# Editing a minibinder against a dihydrodipicolinate synthase family protein

The target was a dihydrodipicolinate synthase family protein from Bacilli.

Target sequence: MLKEQFHIAVPTAFLEDESVDLDGTINHIRNLYKQGIRSVLVSGTTGEQHSLNLQEKMELLNRLEKEEELINEMEIIFGVSSVRQKKAEELAERIQETKIAGVMLGFPPYILPTQEEAVSYAKSILERSKKPTILYNNPKRTGFDLSVDSILELSKLELVLGIKDAGAKEKS

Starting binder: MKLYNFSITAKSLGDIAGLFFVVIKKDYSEEEVEKLEKKYLKEAKKIVKKFGGNPDDVKLELTYFEIN

Predicted starting complex, target first:
């Protein structure tokens, strides 16, 4: 499970041609590390103008693995979102092989699902990554709202640590 | 059991660190939650100040779900 409770979402850096700036992204993380931060979210959708595709996510993931001090000393949470289910499953399998400490799982995976499909998708990612997972529900951004019943079902799973919910539901 | 999410924003840090968050799966009393809100807001303000931002623009939003 994760040891750190306070997490900082790091925006992905981009060059002027809109390609991913891997060095810039790592430099942001390293600056946070130098200031005493020990848990970050990378490859998230928060504040992003551009969603990362699978290849971009893989490049960032592989670059993080090369940063031995950061990957060993920090709990890095990696975002799984904005890609089709088969691609997300591939990413999850790669994440399982890494020292990534957790997953932030976004919805929908690509095509707007039913609640049953979203729950099945989440279970598939959990099974493949085998990492502690935070669910991310943001219906204003995605058009999909993970229901209270779906949240309750998923929250019973040991690997589901919590939810970051930007939905408009009653909280009780 | 509750799933708490403390989401914390600071406009002055937009390019450096987008969002701070805490997720907790535990039962707390209302008094304990209030203490946690104060704690996390204070921690976020310290970080914002360290990065040259304005700690006065730090905002906290708490959401939660009850689970069994």
């Amino acid at each position: 499970m994760l040891k750190e409770q306070f997490h900082i979402a790091v925006p992905t850096a981009f060059l002027e041609d809109e390609s991913v700036d891997l060095d810039g992204t790592i430099n942001h993380i390293r600056n946070l590390y130098k200031q005493g931060i020990r848990s970050v979210l990378v490859s998230g959708t928060t504040g992003e103008q551009h969603s990362l595709n699978l290849q971009e996510k893989m490049e960032l993931l592989n670059r993080l693995e090369k940063e031995e001090e950061l990957i060993n000393e920090m709990e890095i949470i990696f975002g799984v979102s904005s890609v089709r289910q088969k691609k997300a499953e591939e990413l999850a399998e790669r994440i399982q092989e890494t020292k990534i400490a957790g997953v932030m799982l976004g919805f929908p995976p690509y095509i707007l699902p039913t609640q049953e499909e979203a729950v099945s998708y989440a279970k598939s990612i959990l099974e493949r990554s085998k990492k502690p997972t935070i669910l991310y529900n943001n219906p204003k951004r995605t058009g999909f709202d993970l229901s209270v019943d779906s949240i309750l079902e998923l929250s019973k799973l040991e690997l589901v640590l919590g939810i970051k919910d930007a939905g408009a539901k009653e909280k009780s | 059991m509750k799933l708490y999410n403390f989401s914390i924003t600071a406009k002055s840090l937009g390019d450096i660190a987008g969002l701070f968050f805490v997720v907790i799966k535990k039962d707390y009393s209302e008094e304990e939650v209030e203490k946690l809100e104060k704690k996390y807001l204070k921690e976020a303000k310290k970080i914002v100040k360290k990065f040259g931002g304005n700690p006065d623009d730090v905002k906290l939003e708490l959401t939660y779900f009850e689970i069994n």

Binding was never measured; all structures and outcomes here were computed predictions.

## A to G at position 44

Here A to G at position 44 was examined, and predicted binding was diminished. In the binder's helix, A44 had grazed target F6, whereas the glycine could not be placed with confidence. Glycine's flexibility may have loosened the helix. The starting design was kept.

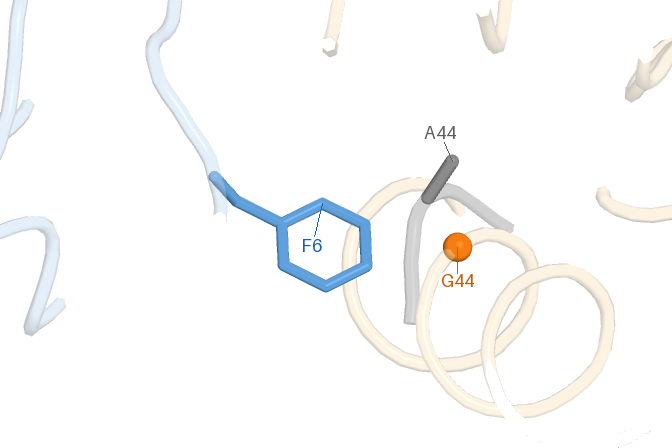
A to G at position 44 beside target F6, with the old side chain gray, the new one orange and target residues blue. Here and below, any dashes link polar atoms that lie close in one sampled model; only those that persist from model to model count as bonds in the text.

## F to M at position 20

According to the prediction, F to M at position 20 gave far better binding than the starting design. Both side chains lay against target F6 and I8 from the binder's second strand. Nearby, binder I16 gained packing and a backbone hydrogen bond with target H28, and binder L19 settled against target A9. Flexible methionine perhaps let the strand seat more closely while keeping the contact hydrophobic. The edit was carried forward.

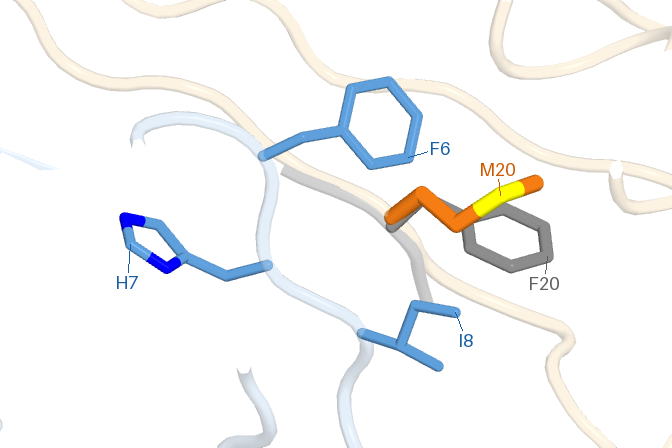
F to M at position 20, with target F6, H7 and I8.

## F to A at position 51

With F to A at position 51, predicted affinity sank far below that of the best design so far. The helix residue F51 had covered target L32 and Q35. Alanine met target I8 and I37 instead, in a shifted pose that cost the binder's first strand contacts with target S155, I163 and K164. A methyl group was probably too small to brace the helix.

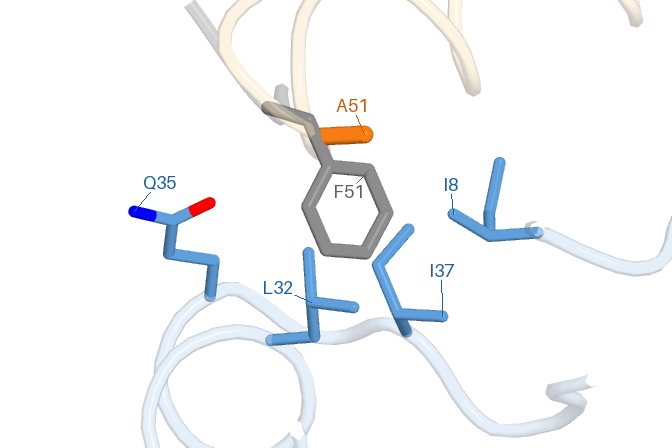
F to A at position 51, the old binder overlaid on the new pose, with target I8, L32, Q35 and I37.

## M to F at position 1, L to E at 19, A to F at 44, F to H at 65

These edits were expected to weaken the complex greatly. Binder E19 formed a salt bridge with target K164, and binder H65 hydrogen-bonded to target D165 but left V148. Binder F44 lay against target I8 rather than F6, while position 1 found no lasting partner. Binder I8 also lost target F6, and the bond to target H28 disappeared. The new polar pairs apparently could not offset the disruption.

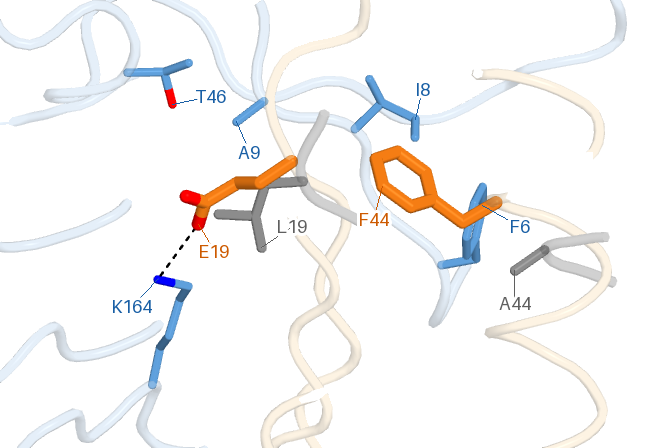
L to E at position 19 and A to F at 44, with target F6, I8, A9 and K164.

## D to A at position 15, K to W at 25, E to Y at 43, I to W at 67

The computed call on this candidate was far worse binding. Binder K25, on the second strand, had hydrogen-bonded to the backbone of target S155, L157, V160 and L161; tryptophan merely rested on L161. The other edited positions changed little at the interface, so the lost bonds were a plausible, unisolated cause.

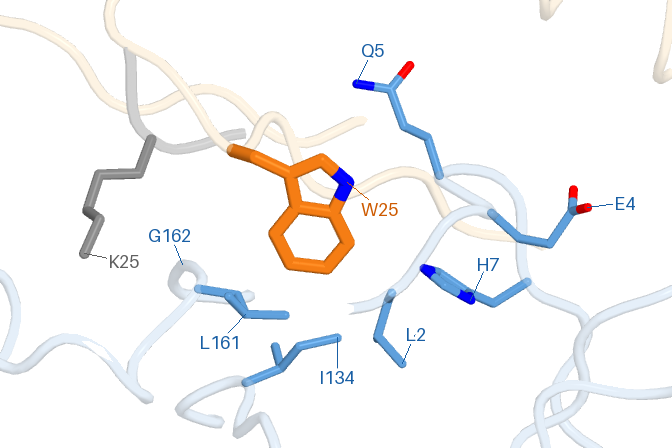
K to W at position 25, with target H7, I134, L161 and G162.

## I to V at position 8, D to A at 15, V to I at 22, F to Y at 65

When these edits were examined together, modelled binding was diminished. Binder Y65 added a hydrogen bond to target D165, and position 22 kept its partners. However, the shorter binder V8 scarcely reached target F6, position 15 lost its faint contacts, and binder F21 left target L41. Thinner packing may have outweighed the new bond.

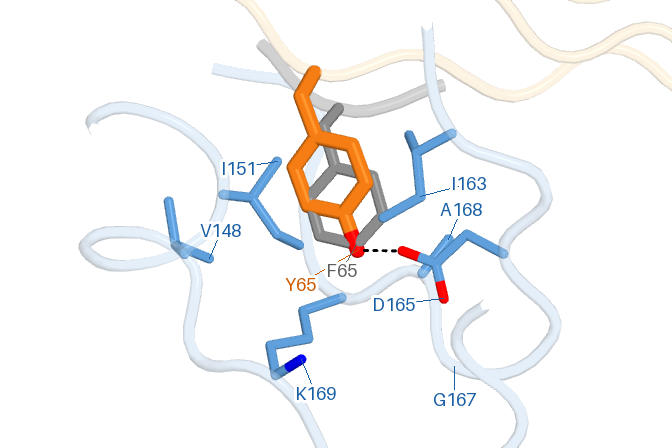
F to Y at position 65, with target V148, I151, I163 and D165.

## F to M at position 21, K to W at 25, Y to R at 40, E to Y at 43

According to the prediction, this candidate bound far worse than the best design so far. Binder F21 had paired with the backbone of target H7 and lain against L41, M104 and K164; in a shifted pose, methionine met only target F6. Binder W25 packed broadly but lacked lysine's bonds to target S155, L157 and V160. Positions 40 and 43 kept their contacts, which suggested that the strand edits mattered more.

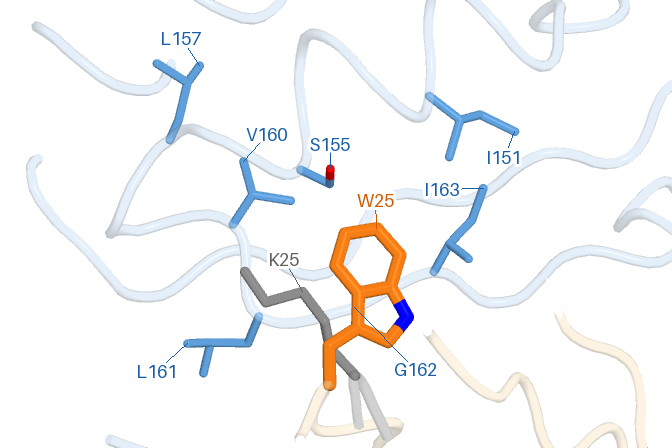
K to W at position 25, with target I151, S155, V160, L161 and I163.

## L to F at position 3, Y to F at 4, T to E at 63, I to V at 67

This candidate's modelled affinity probably fell below that of the best design so far. Binder F3 additionally reached target I151, and binder V67 reached target V148, but position 4 lost its slight contact and binder V23 left target K164. Binder E63 brushed target D165, where like charges may have repelled. The contacts singled out no cause.

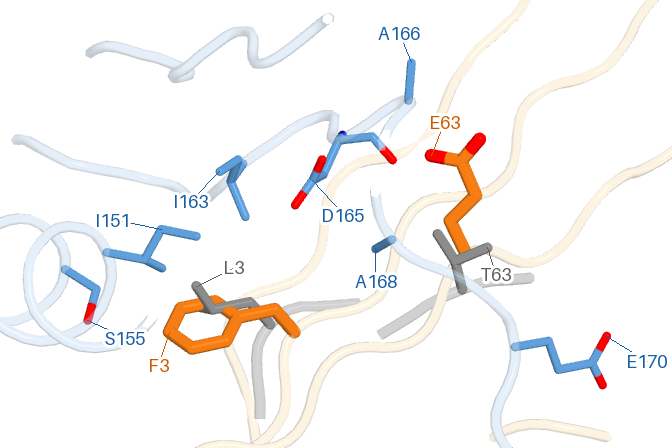
L to F at position 3 and T to E at 63, with target I151, S155, I163 and D165.

## L to P at position 19, L to H at 36, F to L at 51, F to Y at 65

These edits were expected to strengthen the complex, and all were carried forward. On the third strand, binder Y65 kept target V148 and I151, added I163 and K171, and hydrogen-bonded to D165, a polar partner suited to its hydroxyl. Binder P19 gave up packing on target A9 but kept the backbone pairing, which binder G18 joined. Binder L51 still covered target L32 and Q35, while position 36 made no stable contact. Tyrosine had also appeared in a losing candidate, and no edit could be credited alone.

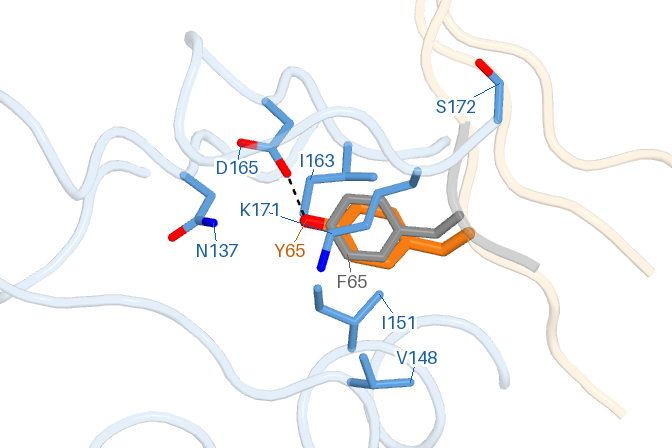
F to Y at position 65, with target V148, I151, I163, D165 and K171.

## F to H at position 21

For F to H at position 21, the computed call was worse binding. Histidine kept the backbone pairing with target H7 and hydrogen-bonded to K164, but gave up packing against H7, L41 and M104. This largely hydrophobic patch seemed to prefer the larger, nonpolar ring.

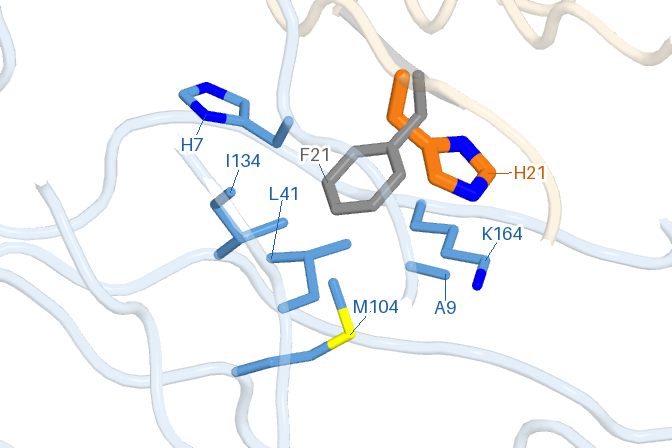
F to H at position 21, with target H7, L41, M104 and K164.

## Y to K at position 40, K to E at 50, L to Q at 62, T to I at 63

Here the edits were examined jointly, and predicted binding was greatly diminished. The binder's helix lost hydrogen bonds from position 40 to target Q5 and from position 50 to the backbone of target Q35, and first-strand contacts also fell away. Binder I63 gained packing on target D165 and E170, and binder Q62 grazed target E170 and K171, apparently too little to compensate.

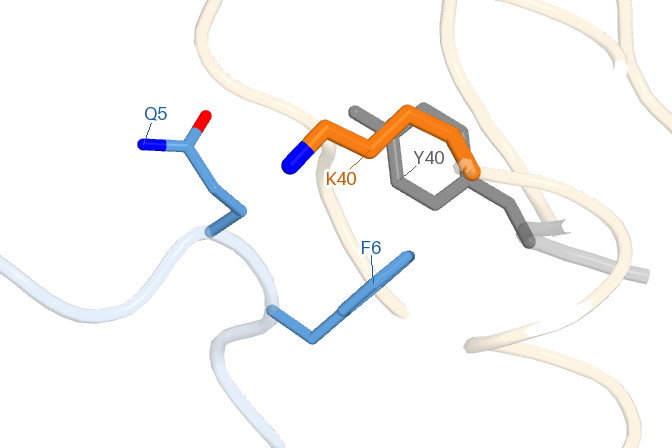
Y to K at position 40, with target Q5 and F6.

## E to K at position 43

According to the prediction, E to K at position 43 gave better binding than the best design so far, and it was carried forward. Both helix residues lay against target F6, and binder V23 gained contact with target L161. Lysine's longer hydrocarbon stem or its positive charge might have suited the aromatic ring, but the contacts did not settle the reason.

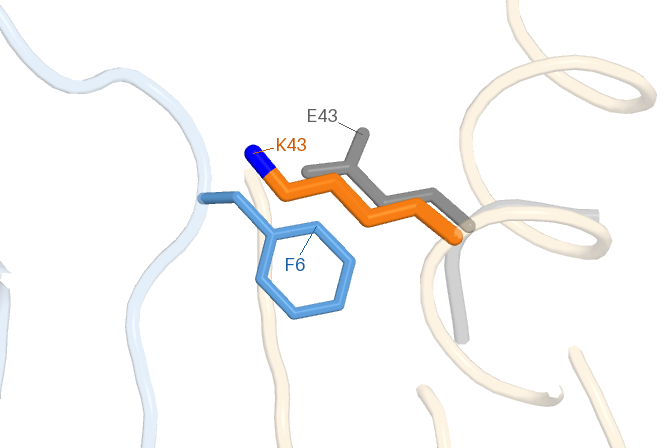
E to K at position 43, with target F6.

## A to V at position 17, G to D at 18, I to F at 24, K to I at 43

Predicted affinity for this candidate dropped far below that of the best design so far. Binder V17 leaned on target I8, and the other edited positions kept their partners. Binder K50 lost its bond to target Q35, while binder K25 gained one to target L161. These modest changes left so large a fall unexplained.

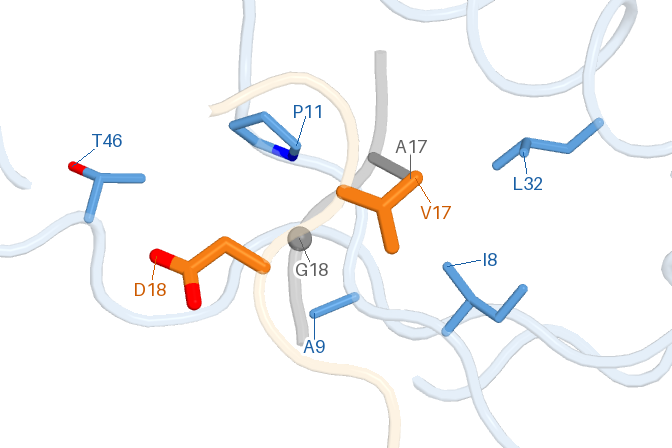
G to D at position 18 and A to V at 17, with target I8, A9, P11 and L32.

## M to E at position 20

M to E at position 20 was expected to weaken the complex greatly. Glutamate abandoned target F6 and I8 for Q5, the binder shifted, and its G18 lost backbone pairing with target A9. The cost of burying a charge against hydrophobic side chains was the likely reason.

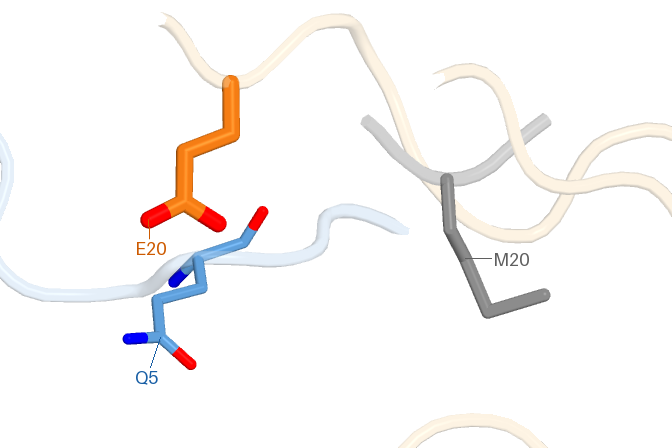
M to E at position 20, the old binder overlaid on the new pose, with target Q5.

## A to P at position 17, P to Y at 19, I to V at 24, K to Q at 43

The computed call here was worse binding. Binder Y19 added packing on target A9 and K164, while binder P17 only grazed target A9. Positions 24 and 43 kept their partners. Giving up the favorable lysine may have contributed, though the contacts offered no clear explanation.

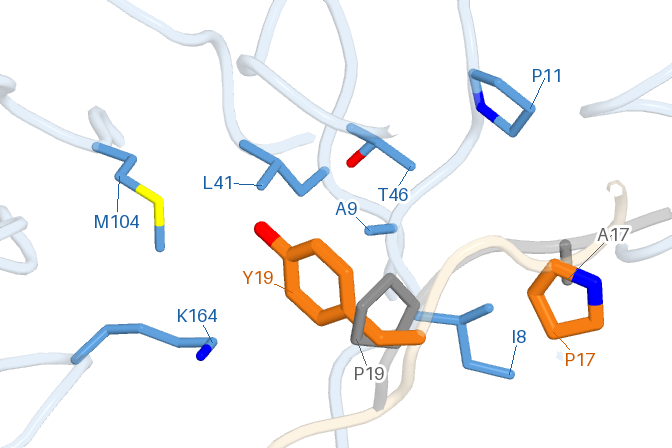
P to Y at position 19 and A to P at 17, with target I8, A9, P11 and K164.

## Y to Q at position 40

Here Y to Q at position 40 was examined, and modelled binding was diminished. Tyrosine had hydrogen-bonded to target Q5 while resting against F6. Glutamine lost the bond and hardly reached the ring, suggesting that polarity without tyrosine's length and flat surface was insufficient.

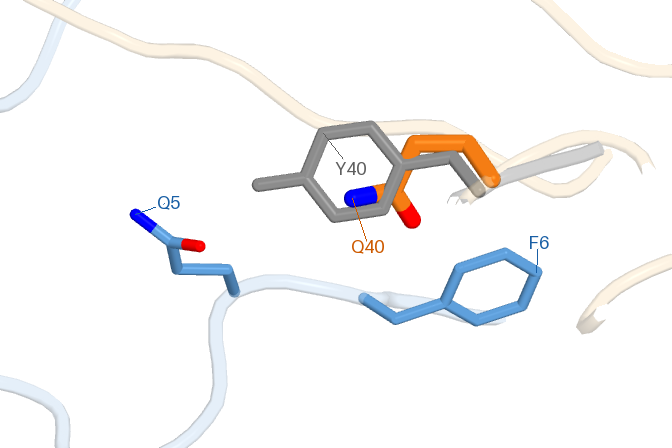
Y to Q at position 40, with target Q5 and F6.

## I to K at position 16, P to H at 19, K to N at 43, K to L at 50

According to the prediction, this candidate bound worse than the best design so far. Binder K16 and H19 gained hydrogen bonds to target H28 and K164, respectively. However, binder N43 drew back from target F6, and binder L50 lacked lysine's bond to target Q35. The losses along the helix may have dominated.

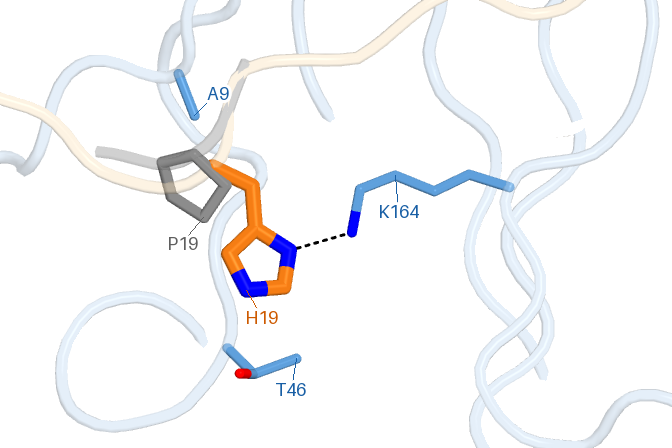
P to H at position 19, with target A9, T46 and K164.

## D to E at position 15

With D to E at position 15, modelled affinity probably stayed level with the best design so far, and the edit was not kept. Either acidic loop residue only skimmed target P11 and H28. Binder V23 lost target L161 without evident cost, suggesting that this contact mattered little.

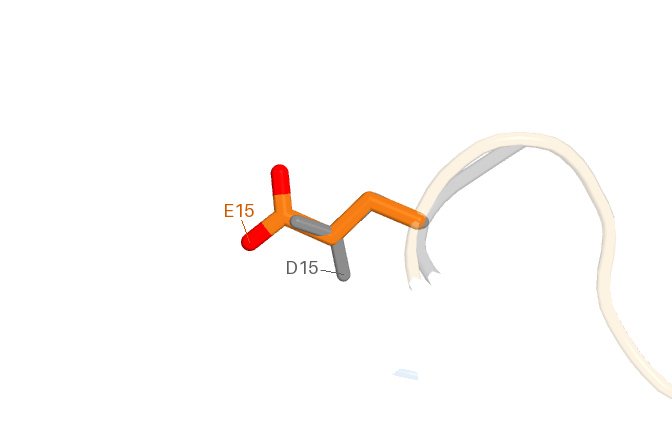
D to E at position 15, with no target residue near enough to draw.

## A to F at position 44

A to F at position 44 was expected to weaken the complex greatly. The new ring touched target F6, as alanine had, but binder I8 and M20 both lost their hold on it. The bulky side chain probably crowded out its neighbors.

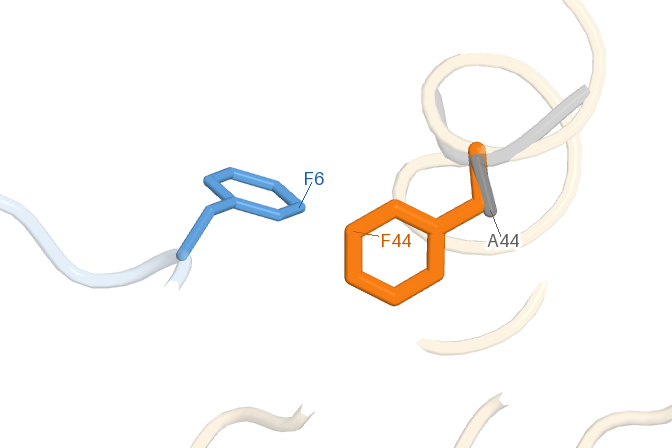
A to F at position 44, with target F6.

## The resulting design and the target's preferences

The best design overall was predicted to bind far better than the start. It carried L to P at position 19, F to M at 20, L to H at 36, E to K at 43, F to L at 51 and F to Y at 65.

Final binder: MKLYNFSITAKSLGDIAGPMFVVIKKDYSEEEVEKHEKKYLKKAKKIVKKLGGNPDDVKLELTYYEIN

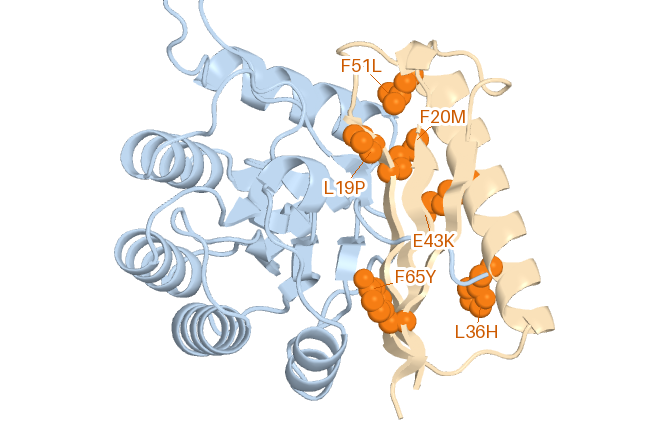
The final complex, with the target pale blue, the binder pale orange and side chains differing from the start as orange spheres.

The predictions favored a binder strand paired with the backbone of target H7 and A9. It carried flexible, hydrophobic methionine at position 20 against target F6 and I8, and phenylalanine at 21 against target L41 and M104. Lysine at 25 bonded to the target backbone at S155, L157 and V160, although it was only varied alongside other edits.

Around target F6, the favored binder residues were a hydrogen-bonding tyrosine at 40, lysine at 43 and alanine at 44, supported by binder I8, V22 and I47. Position 51 called for a sizeable hydrophobic side chain against target L32 and Q35. Lysine at 50 and tyrosine at 65 supplied hydrogen bonds, though neither was tested alone.

The predictions argued against a negative charge at binder position 20, histidine at 21, glutamine at 40, glycine or a bulky ring at 44, and alanine at 51. New polar contacts generally failed to pay when existing hydrophobic packing was lost along the way.